Interviewer: The target is the serine-protein kinase RsbW from Desulfovibrionaceae: MARIMLPARVDSCAPAMEFLREHLAADHAGILGFVELAVEELLVNVATYAYAGPCPQEGDRNAHWGQMELGFKRVSMDSAPFLCVWIRDWGTSFDPFMETATPDTSLAAEERPIGGLGVHLVKNVSAHHCYSGDDGTNTIELYFQLARDEN

The starting design is a 65-residue minibinder: MKRLTKAEAIEEMKRQARKVRHSSYATKFEMKSRLLHIAAREYGFTPEELASLALFFKAVRREPN

The predicted pose of the binder on its target:
């Protein structure tokens, strides 16, 4: 398990990729390329859109405004090994996996469309994905199945 | 305008990605996103085909200058 906190800027993608390589290249080389692709798409979305509005007033949002977190942990699901990779931000609530119209949630037509091309890539290269929008925090979890010999 | 086959489109997209390999990160990312969009919307690439193409674009960005 490891994590890194980064400014929510496109420039943070390079250190994010180095963080992933540093921790995953030796033991998880088979999925590293897919993890990097998925994470890059999501980090660019956070850097571009999560903090486009004014800073909200309260809670942990003020302490983490303009930041994003990238982390990973190994988990077991149905006795199979997975890498869970998460991306968290404290900006505008946004579920990138909402591909079809969710009634009544699309009030700002000028915002980047949900379900852009990067979301399709993320879904294709990960085994599972989950979004949590809770208390001013956006968390995306991605799951990548590990080869059983890697354990 | 002459329509390319899917295989010809892949080769053209690879050529276009290589044209920007020395450009800024933002330019390379924008080219990748635009080419993947064309692949999905105009040529009907499956998610697996899009992932393979995206892996190629990532490798091009890592080539030495």
């Amino acid at each position: 398990m490891a994590r890194i906190m980064l400014p929510a800027r496109v420039d943070s993608c390079a250190p994010a990729m180095e963080f992933l390589r540093e921790h995953l290249a030796a033991d998880h080389a088979g999925i590293l390329g897919f993890v990097e692709l998925a994470v890059e798409e999501l980090l660019v979305n956070v850097a571009t859109y999560a903090y486009a509005g004014p800073c909200p007033q309260e809670g942990d949002r003020n302490a983490h405004w303009g930041q994003m977190e990238l982390g990973f942990k190994r988990v077991s699901m149905d006795s199979a090994p997975f890498l869970c990779v998460w991306i968290r931000d404290w900006g505008t609530s946004f579920d990138p996996f909402m591909e079809t119209a969710t009634p009544d949630t699309s009030l700002a037509a000028e915002e980047r469309p949900i379900g852009g091309l990067g979301v399709h890539l993320v879904k294709n290269v990960s085994a599972h994905h989950c979004y949590s929008g809770d208390d001013g925090t956006n968390t995306i979890e991605l799951y990548f199945q590990l080869a059983r010999d890697e354990n | 305008m002459k329509r390319l086959t899917k295989a010809e489109a892949i080769e053209e997209m690879k050529r276009q990605a290589r044209k920007v390999r020395h450009s800024s990160y933002a330019t390379k990312f924008e080219m990748k996103s635009r080419l993947l969009h064309i692949a999905a919307r105009e040529y009907g690439f499956t998610p697996e085909e899009l992932a393979s193409l995206a892996l190629f674009f990532k490798a091009v960005r890592r080539e030495p200058n």

What does the site look like?

Designer: It is mostly helical. The target offers hydrophobic side chains, including Phe34, Leu37, Leu121 and Val125, and acidic ones at Glu36, Glu40 and Glu41. None of these binders has been made or tested, so structures and outcomes alike are predictions.

Interviewer: Each trial mutates the best binder so far, the baseline. First is Phe29→Val in helix 2, with no reliable starting pose to show contacts. Is it an upgrade?

Designer: No, it's a predicted downgrade, and the baseline stays. The variant cannot be placed reliably either, so contacts offer no explanation.

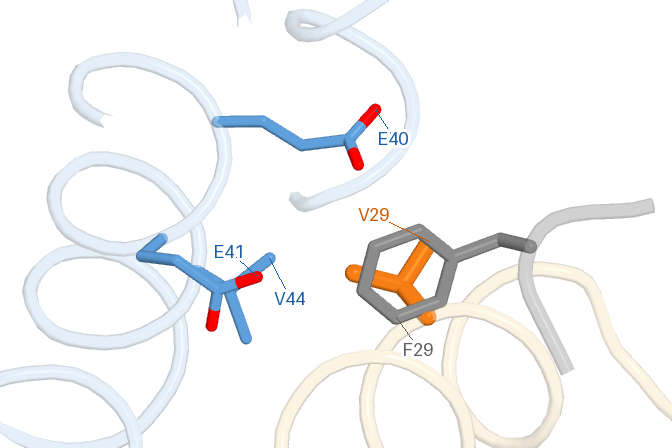
Phe29→Val with target Glu40, Glu41 and Val44, showing the old side chain in gray, the new in orange and target residues in blue. Dashes in these pictures mark polar contacts in a single prediction; a bond that most other predictions lack is treated as absent in the text.

Interviewer: Tyr25→Glu changes another helix 2 residue whose partners are unknown. Does it reduce the binder's hold?

Designer: Yes, the predicted hold is reduced, so tyrosine stays. The pose remains too uncertain to say why.

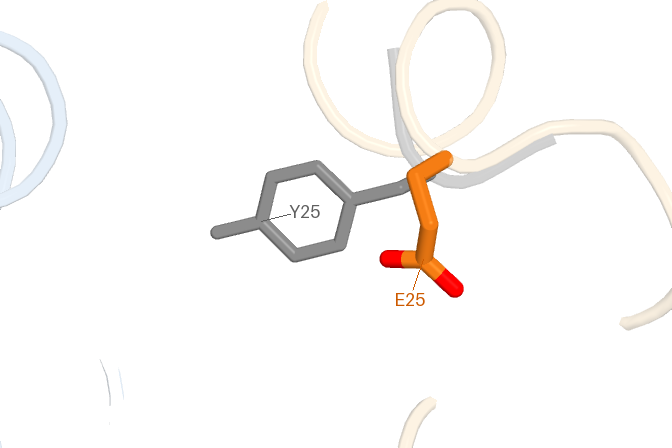
Tyr25→Glu, with the old binder laid onto the new pose and no target residue close enough to draw.

Interviewer: Pro47→Ile is in helix 3, again without known contacts. Is it neutral for binding?

Designer: No, it's predicted to be highly beneficial, and it becomes the baseline. The binder now has a credible pose, with Ile47 against target His120, Leu121 and Asn124. Isoleucine probably supplies useful hydrophobic surface, and removing proline may also help the helix.

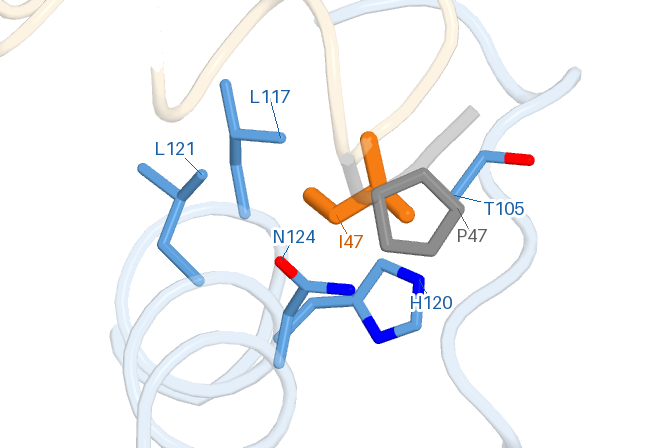
Pro47→Ile with target His120, Leu121 and Asn124.

Interviewer: In helix 2, binder His37 rests on target Leu117. Is His37→Trp an upgrade?

Designer: No, it's a sideways move in the predictions and is not kept. Tryptophan lies against target Glu110 instead, perhaps trading one modest contact for another.

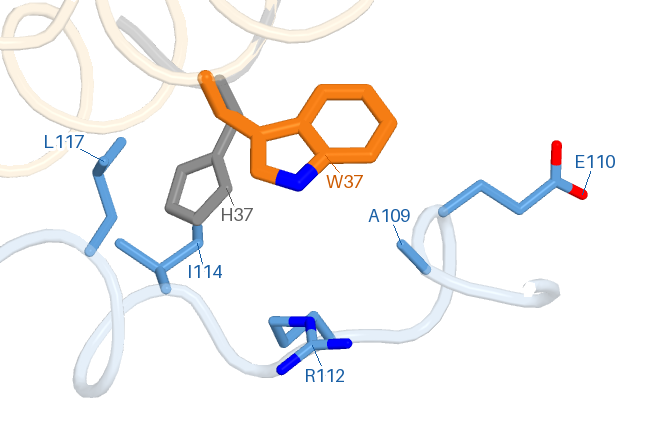
His37→Trp with target Glu110 and Leu117.

Interviewer: Does His37→Val, at that same contact with target Leu117, loosen the hold?

Designer: No, the computed hold is about the same, and histidine stays. Valine only grazes that leucine, while binder Lys58 switches its salt bridge from target Glu36 to Glu40. The leucine contact seems to matter little.

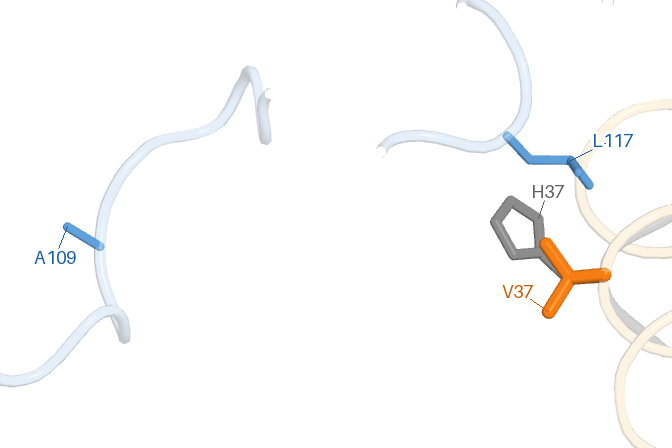
His37→Val with target Ala109 and Leu117.

Interviewer: Binder Ala51, in helix 3, just brushes target Leu37, Leu121, Asn124 and Val125. Is Ala51→Ile neutral?

Designer: No, the predicted benefit is large, and it joins Ile47 in the baseline. Ile51 nestles against target Phe34, Asn124 and Val125. The larger side chain probably fills a mostly hydrophobic space that alanine's methyl group leaves open.

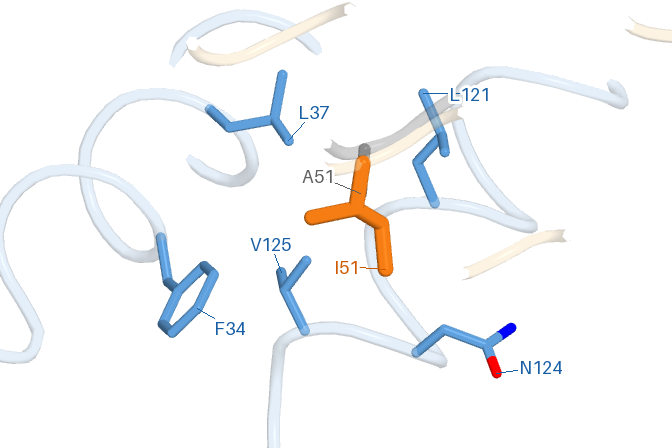
Ala51→Ile with target Phe34, Leu37, Leu121, Asn124 and Val125.

Interviewer: Binder Phe29 now lies against target Glu40, Glu41 and Val44. Is Phe29→Val an upgrade on this baseline?

Designer: No, it's a predicted sideways move, so phenylalanine stays. Valine retains target Glu40 and Val44, and binder Ala26 gains contact with target Val10, which may offset the smaller side chain. The same mutation can fare differently in different backgrounds.

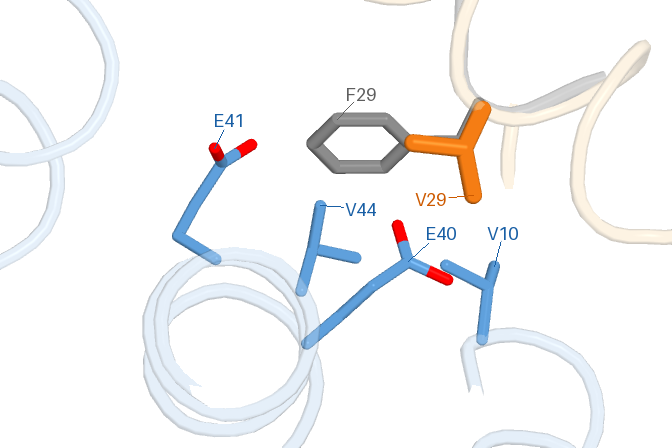
Phe29→Val with target Val10, Glu40, Glu41 and Val44.

Interviewer: Binder His37 now touches target Ile114 and Leu117 and hydrogen-bonds to that isoleucine's backbone. Does His37→Gln weaken the hold?

Designer: No, the modelled hold is essentially unaffected, and the baseline stands. Glutamine keeps only a light touch on target Leu117, suggesting the hydrogen bond is dispensable.

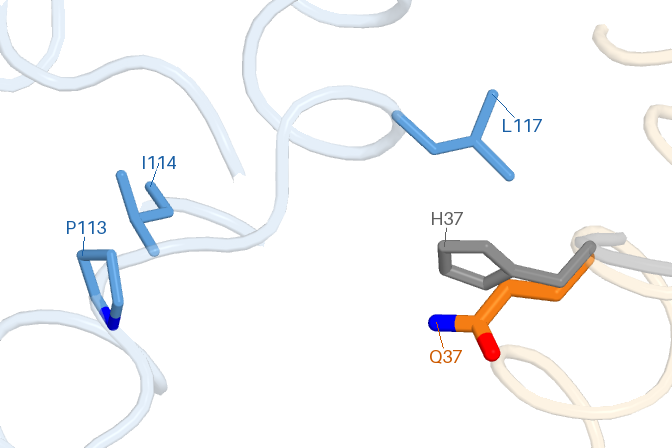
His37→Gln with target Pro113, Ile114 and Leu117.

Interviewer: Starting from those same contacts, is His37→Phe neutral?

Designer: Yes, it's predicted to be neutral and is not adopted. Phenylalanine also just skims target Leu117. With such different side chains faring alike, this position probably contributes little.

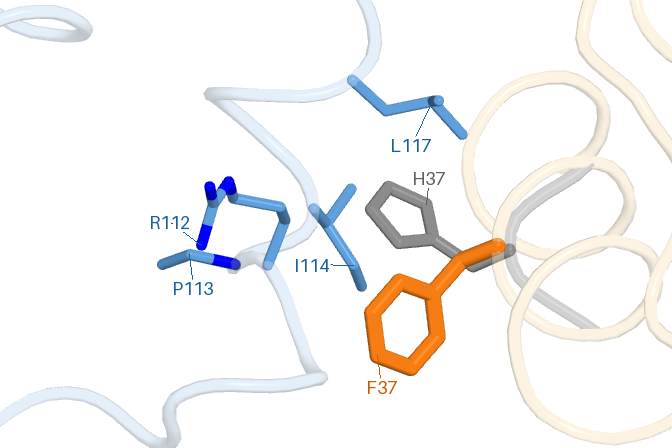
His37→Phe with target Arg112, Pro113, Ile114 and Leu117.

Interviewer: Binder Leu55, in helix 3, sits against target Gly33 and Phe34. Is Leu55→Ser an upgrade?

Designer: No, it's a computed downgrade, so leucine stays. Serine makes no lasting contact, and binder His37 loses its hydrogen bond. Glycine has no side chain, so a partner must reach in to cover it, and small, polar serine is probably a poor fit there.

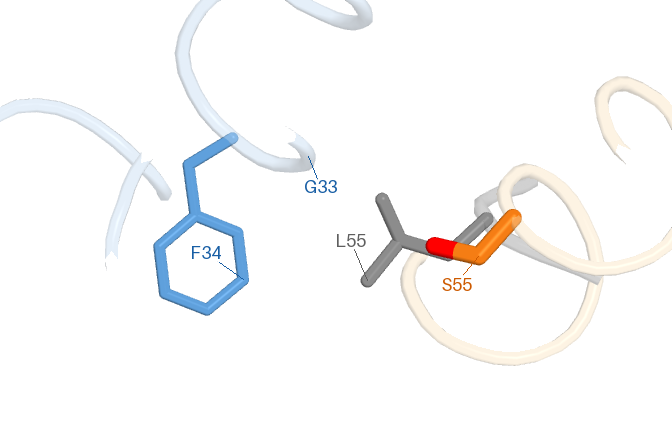
Leu55→Ser with target Gly33 and Phe34.

Interviewer: Further along helix 3, binder Arg61 forms a salt bridge with target Glu40. Does Arg61→Leu reduce the hold?

Designer: No, the predicted hold hardly changes, and arginine stays. Leucine finds no stable partner, but binder Lys58 gains packing against target Glu40. That glutamate has other positive partners, which may make this bridge expendable.

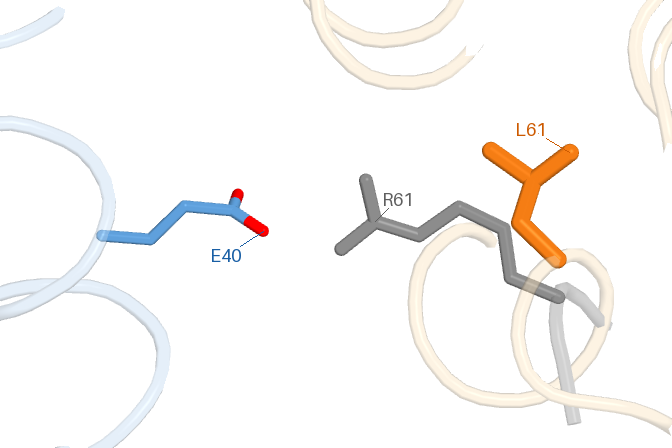
Arg61→Leu with target Glu40.

Interviewer: Binder Tyr25 now contacts target Val10, Cys13, Ala14 and Glu40, with a hydrogen bond to the glutamate. Is Tyr25→Gln neutral?

Designer: No, it's predicted to be detrimental and is dropped. Glutamine touches target Val10, Asp11 and Cys13 but misses Ala14 and Glu40, and binder His37 loses its hydrogen bond. Glutamine apparently cannot match tyrosine's broad ring and far-reaching hydroxyl.

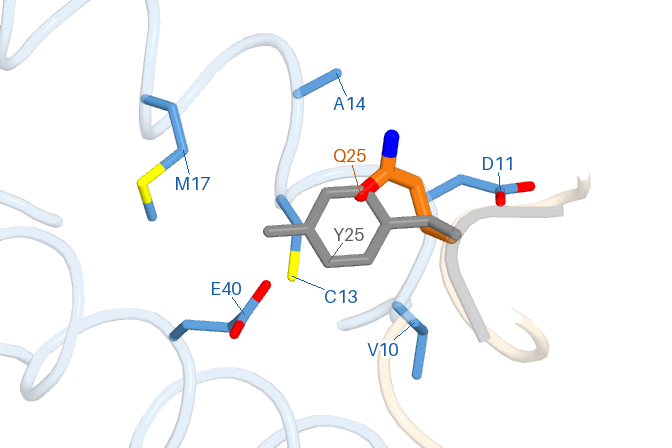
Tyr25→Gln with target Val10, Asp11, Cys13, Ala14 and Glu40.

Interviewer: Tyr25→Val replaces the same ring and its bond to target Glu40. Is that an upgrade?

Designer: No, it's a large predicted downgrade, so tyrosine remains. Valine reaches only target Val10 and Cys13, while binder His37 loses both its hydrogen bond and its packing on target Leu117. Hydrophobic character alone seems insufficient at position 25, though these trials do not separate the ring's value from the hydroxyl's.

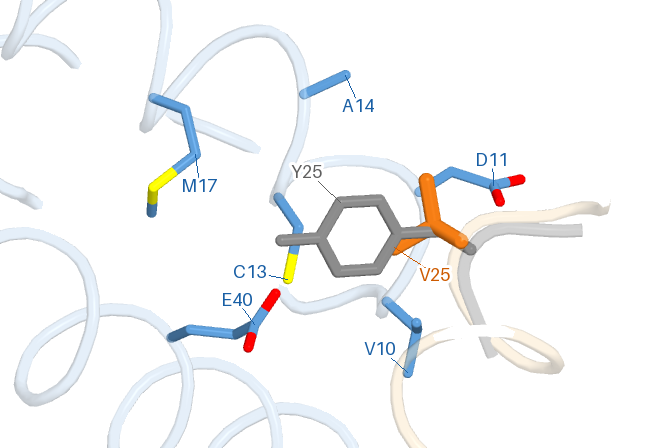
Tyr25→Val with target Val10, Cys13, Ala14 and Glu40.

Interviewer: Binder Lys32, in helix 2, makes salt bridges to target Glu40 and Glu41. Does Lys32→Tyr loosen the hold?

Designer: Yes, the expected hold is weaker, and lysine stays. Tyrosine makes no consistent contact with the target. The likely cost is losing a positive charge that pairs with two neighboring acids at once.

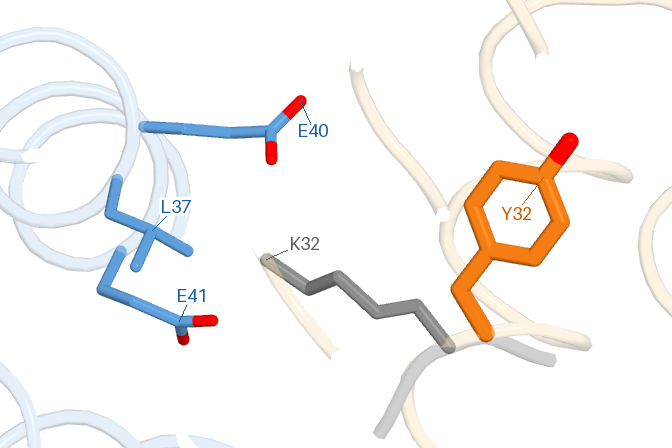
Lys32→Tyr with target Leu37, Glu40 and Glu41.

Interviewer: Binder Lys58, in helix 3, leans on target Glu36 and forms a salt bridge with target Glu40. Is Lys58→Met neutral?

Designer: No, it's predicted to be beneficial, and it enters the baseline. Methionine lies across target Glu36, Leu37 and Glu40. The salt bridge goes, as does binder His37's hydrogen bond. Covering the leucine and the glutamates' carbon stems with a flexible, nonpolar chain is probably worth more here than a charge.

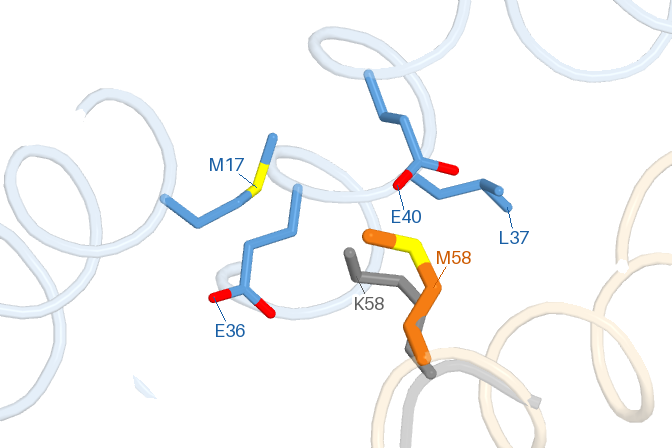
Lys58→Met with target Met17, Glu36, Leu37 and Glu40.

Interviewer: Binder Arg41, in helix 2, only just reaches target Leu107 on a loop. Is Arg41→Trp an upgrade?

Designer: No, it's a computed sideways move and is not kept. Tryptophan makes no persistent contact, so the added bulk seems to have nothing to rest against.

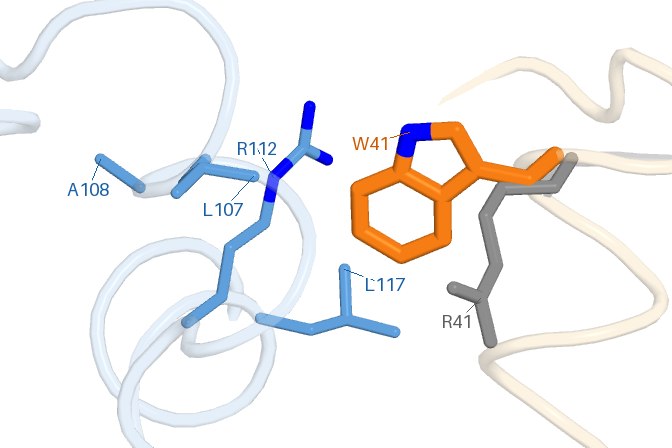
Arg41→Trp with target Leu107, Ala108, Arg112 and Leu117.

Interviewer: With Met58 in the binder, its Phe29 still touches target Glu40, Glu41 and Val44. Does Phe29→Val reduce the hold here?

Designer: No, the predicted hold is much the same, and the baseline stands. Valine again keeps target Glu40 and Val44 while losing Glu41, so the full ring appears unnecessary in this pose.

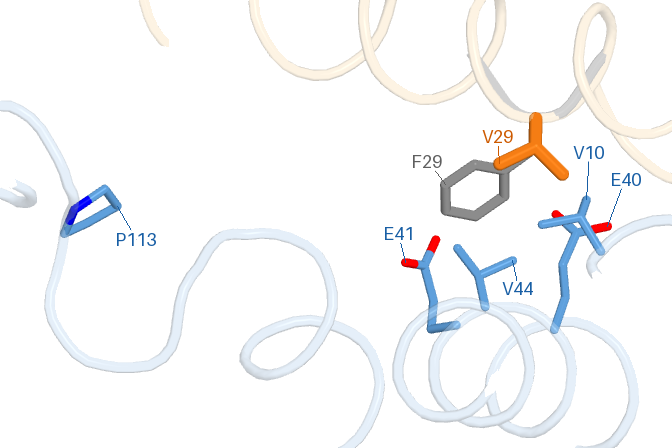
Phe29→Val with target Glu40, Glu41 and Val44.

Interviewer: Which design ranks best overall?

Designer: The one carrying Pro47→Ile/Ala51→Ile/Lys58→Met. It is predicted to bind far better than the start, with a confidently modelled interface. Its sequence is: MKRLTKAEAIEEMKRQARKVRHSSYATKFEMKSRLLHIAAREYGFTIEELISLALFFMAVRREPN

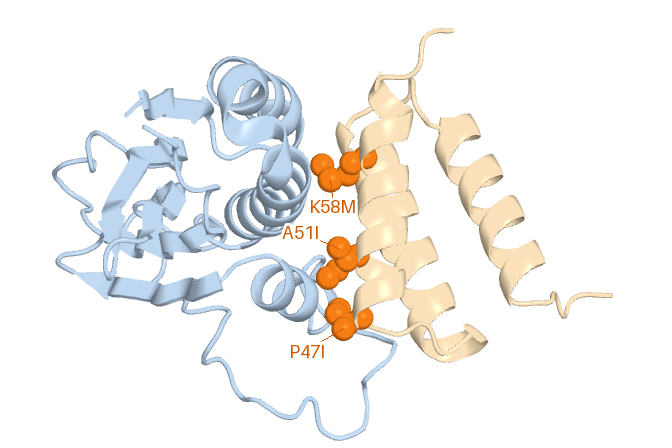
The whole final complex, with the target in pale blue, the binder in pale orange and the side chains changed by Pro47→Ile/Ala51→Ile/Lys58→Met as orange spheres.

Interviewer: What does this target want from a binder?

Designer: The predictions favor a hydrophobic face along binder helix 3. The largest gains come from isoleucine at 47, against target His120 and Asn124, and at 51, against target Phe34, Asn124 and Val125. Binder Leu55 and Met58 extend that face over target Gly33, Phe34 and Leu37. Binder Ala54 also touches target Leu37, and binder Arg62 pairs with target Glu36 while lying near the like-charged target Arg21, but no trial tests either position.

On helix 2, they favor tyrosine at 25, spanning target Val10, Cys13, Ala14 and Glu40, and a positive side chain at 32 for target Glu40 and Glu41. Once the pose is established, binder positions 29, 37, 41 and 61 tolerate the replacements tried but gain nothing from them.

The predictions argue against proline at 47, small side chains at 51 or 55, and giving up the tyrosine at 25 or the charge at 32. They also suggest judging each salt bridge separately: binder Lys32's pair appears to matter, Arg61's seems optional, and Lys58's is better traded for hydrophobic packing.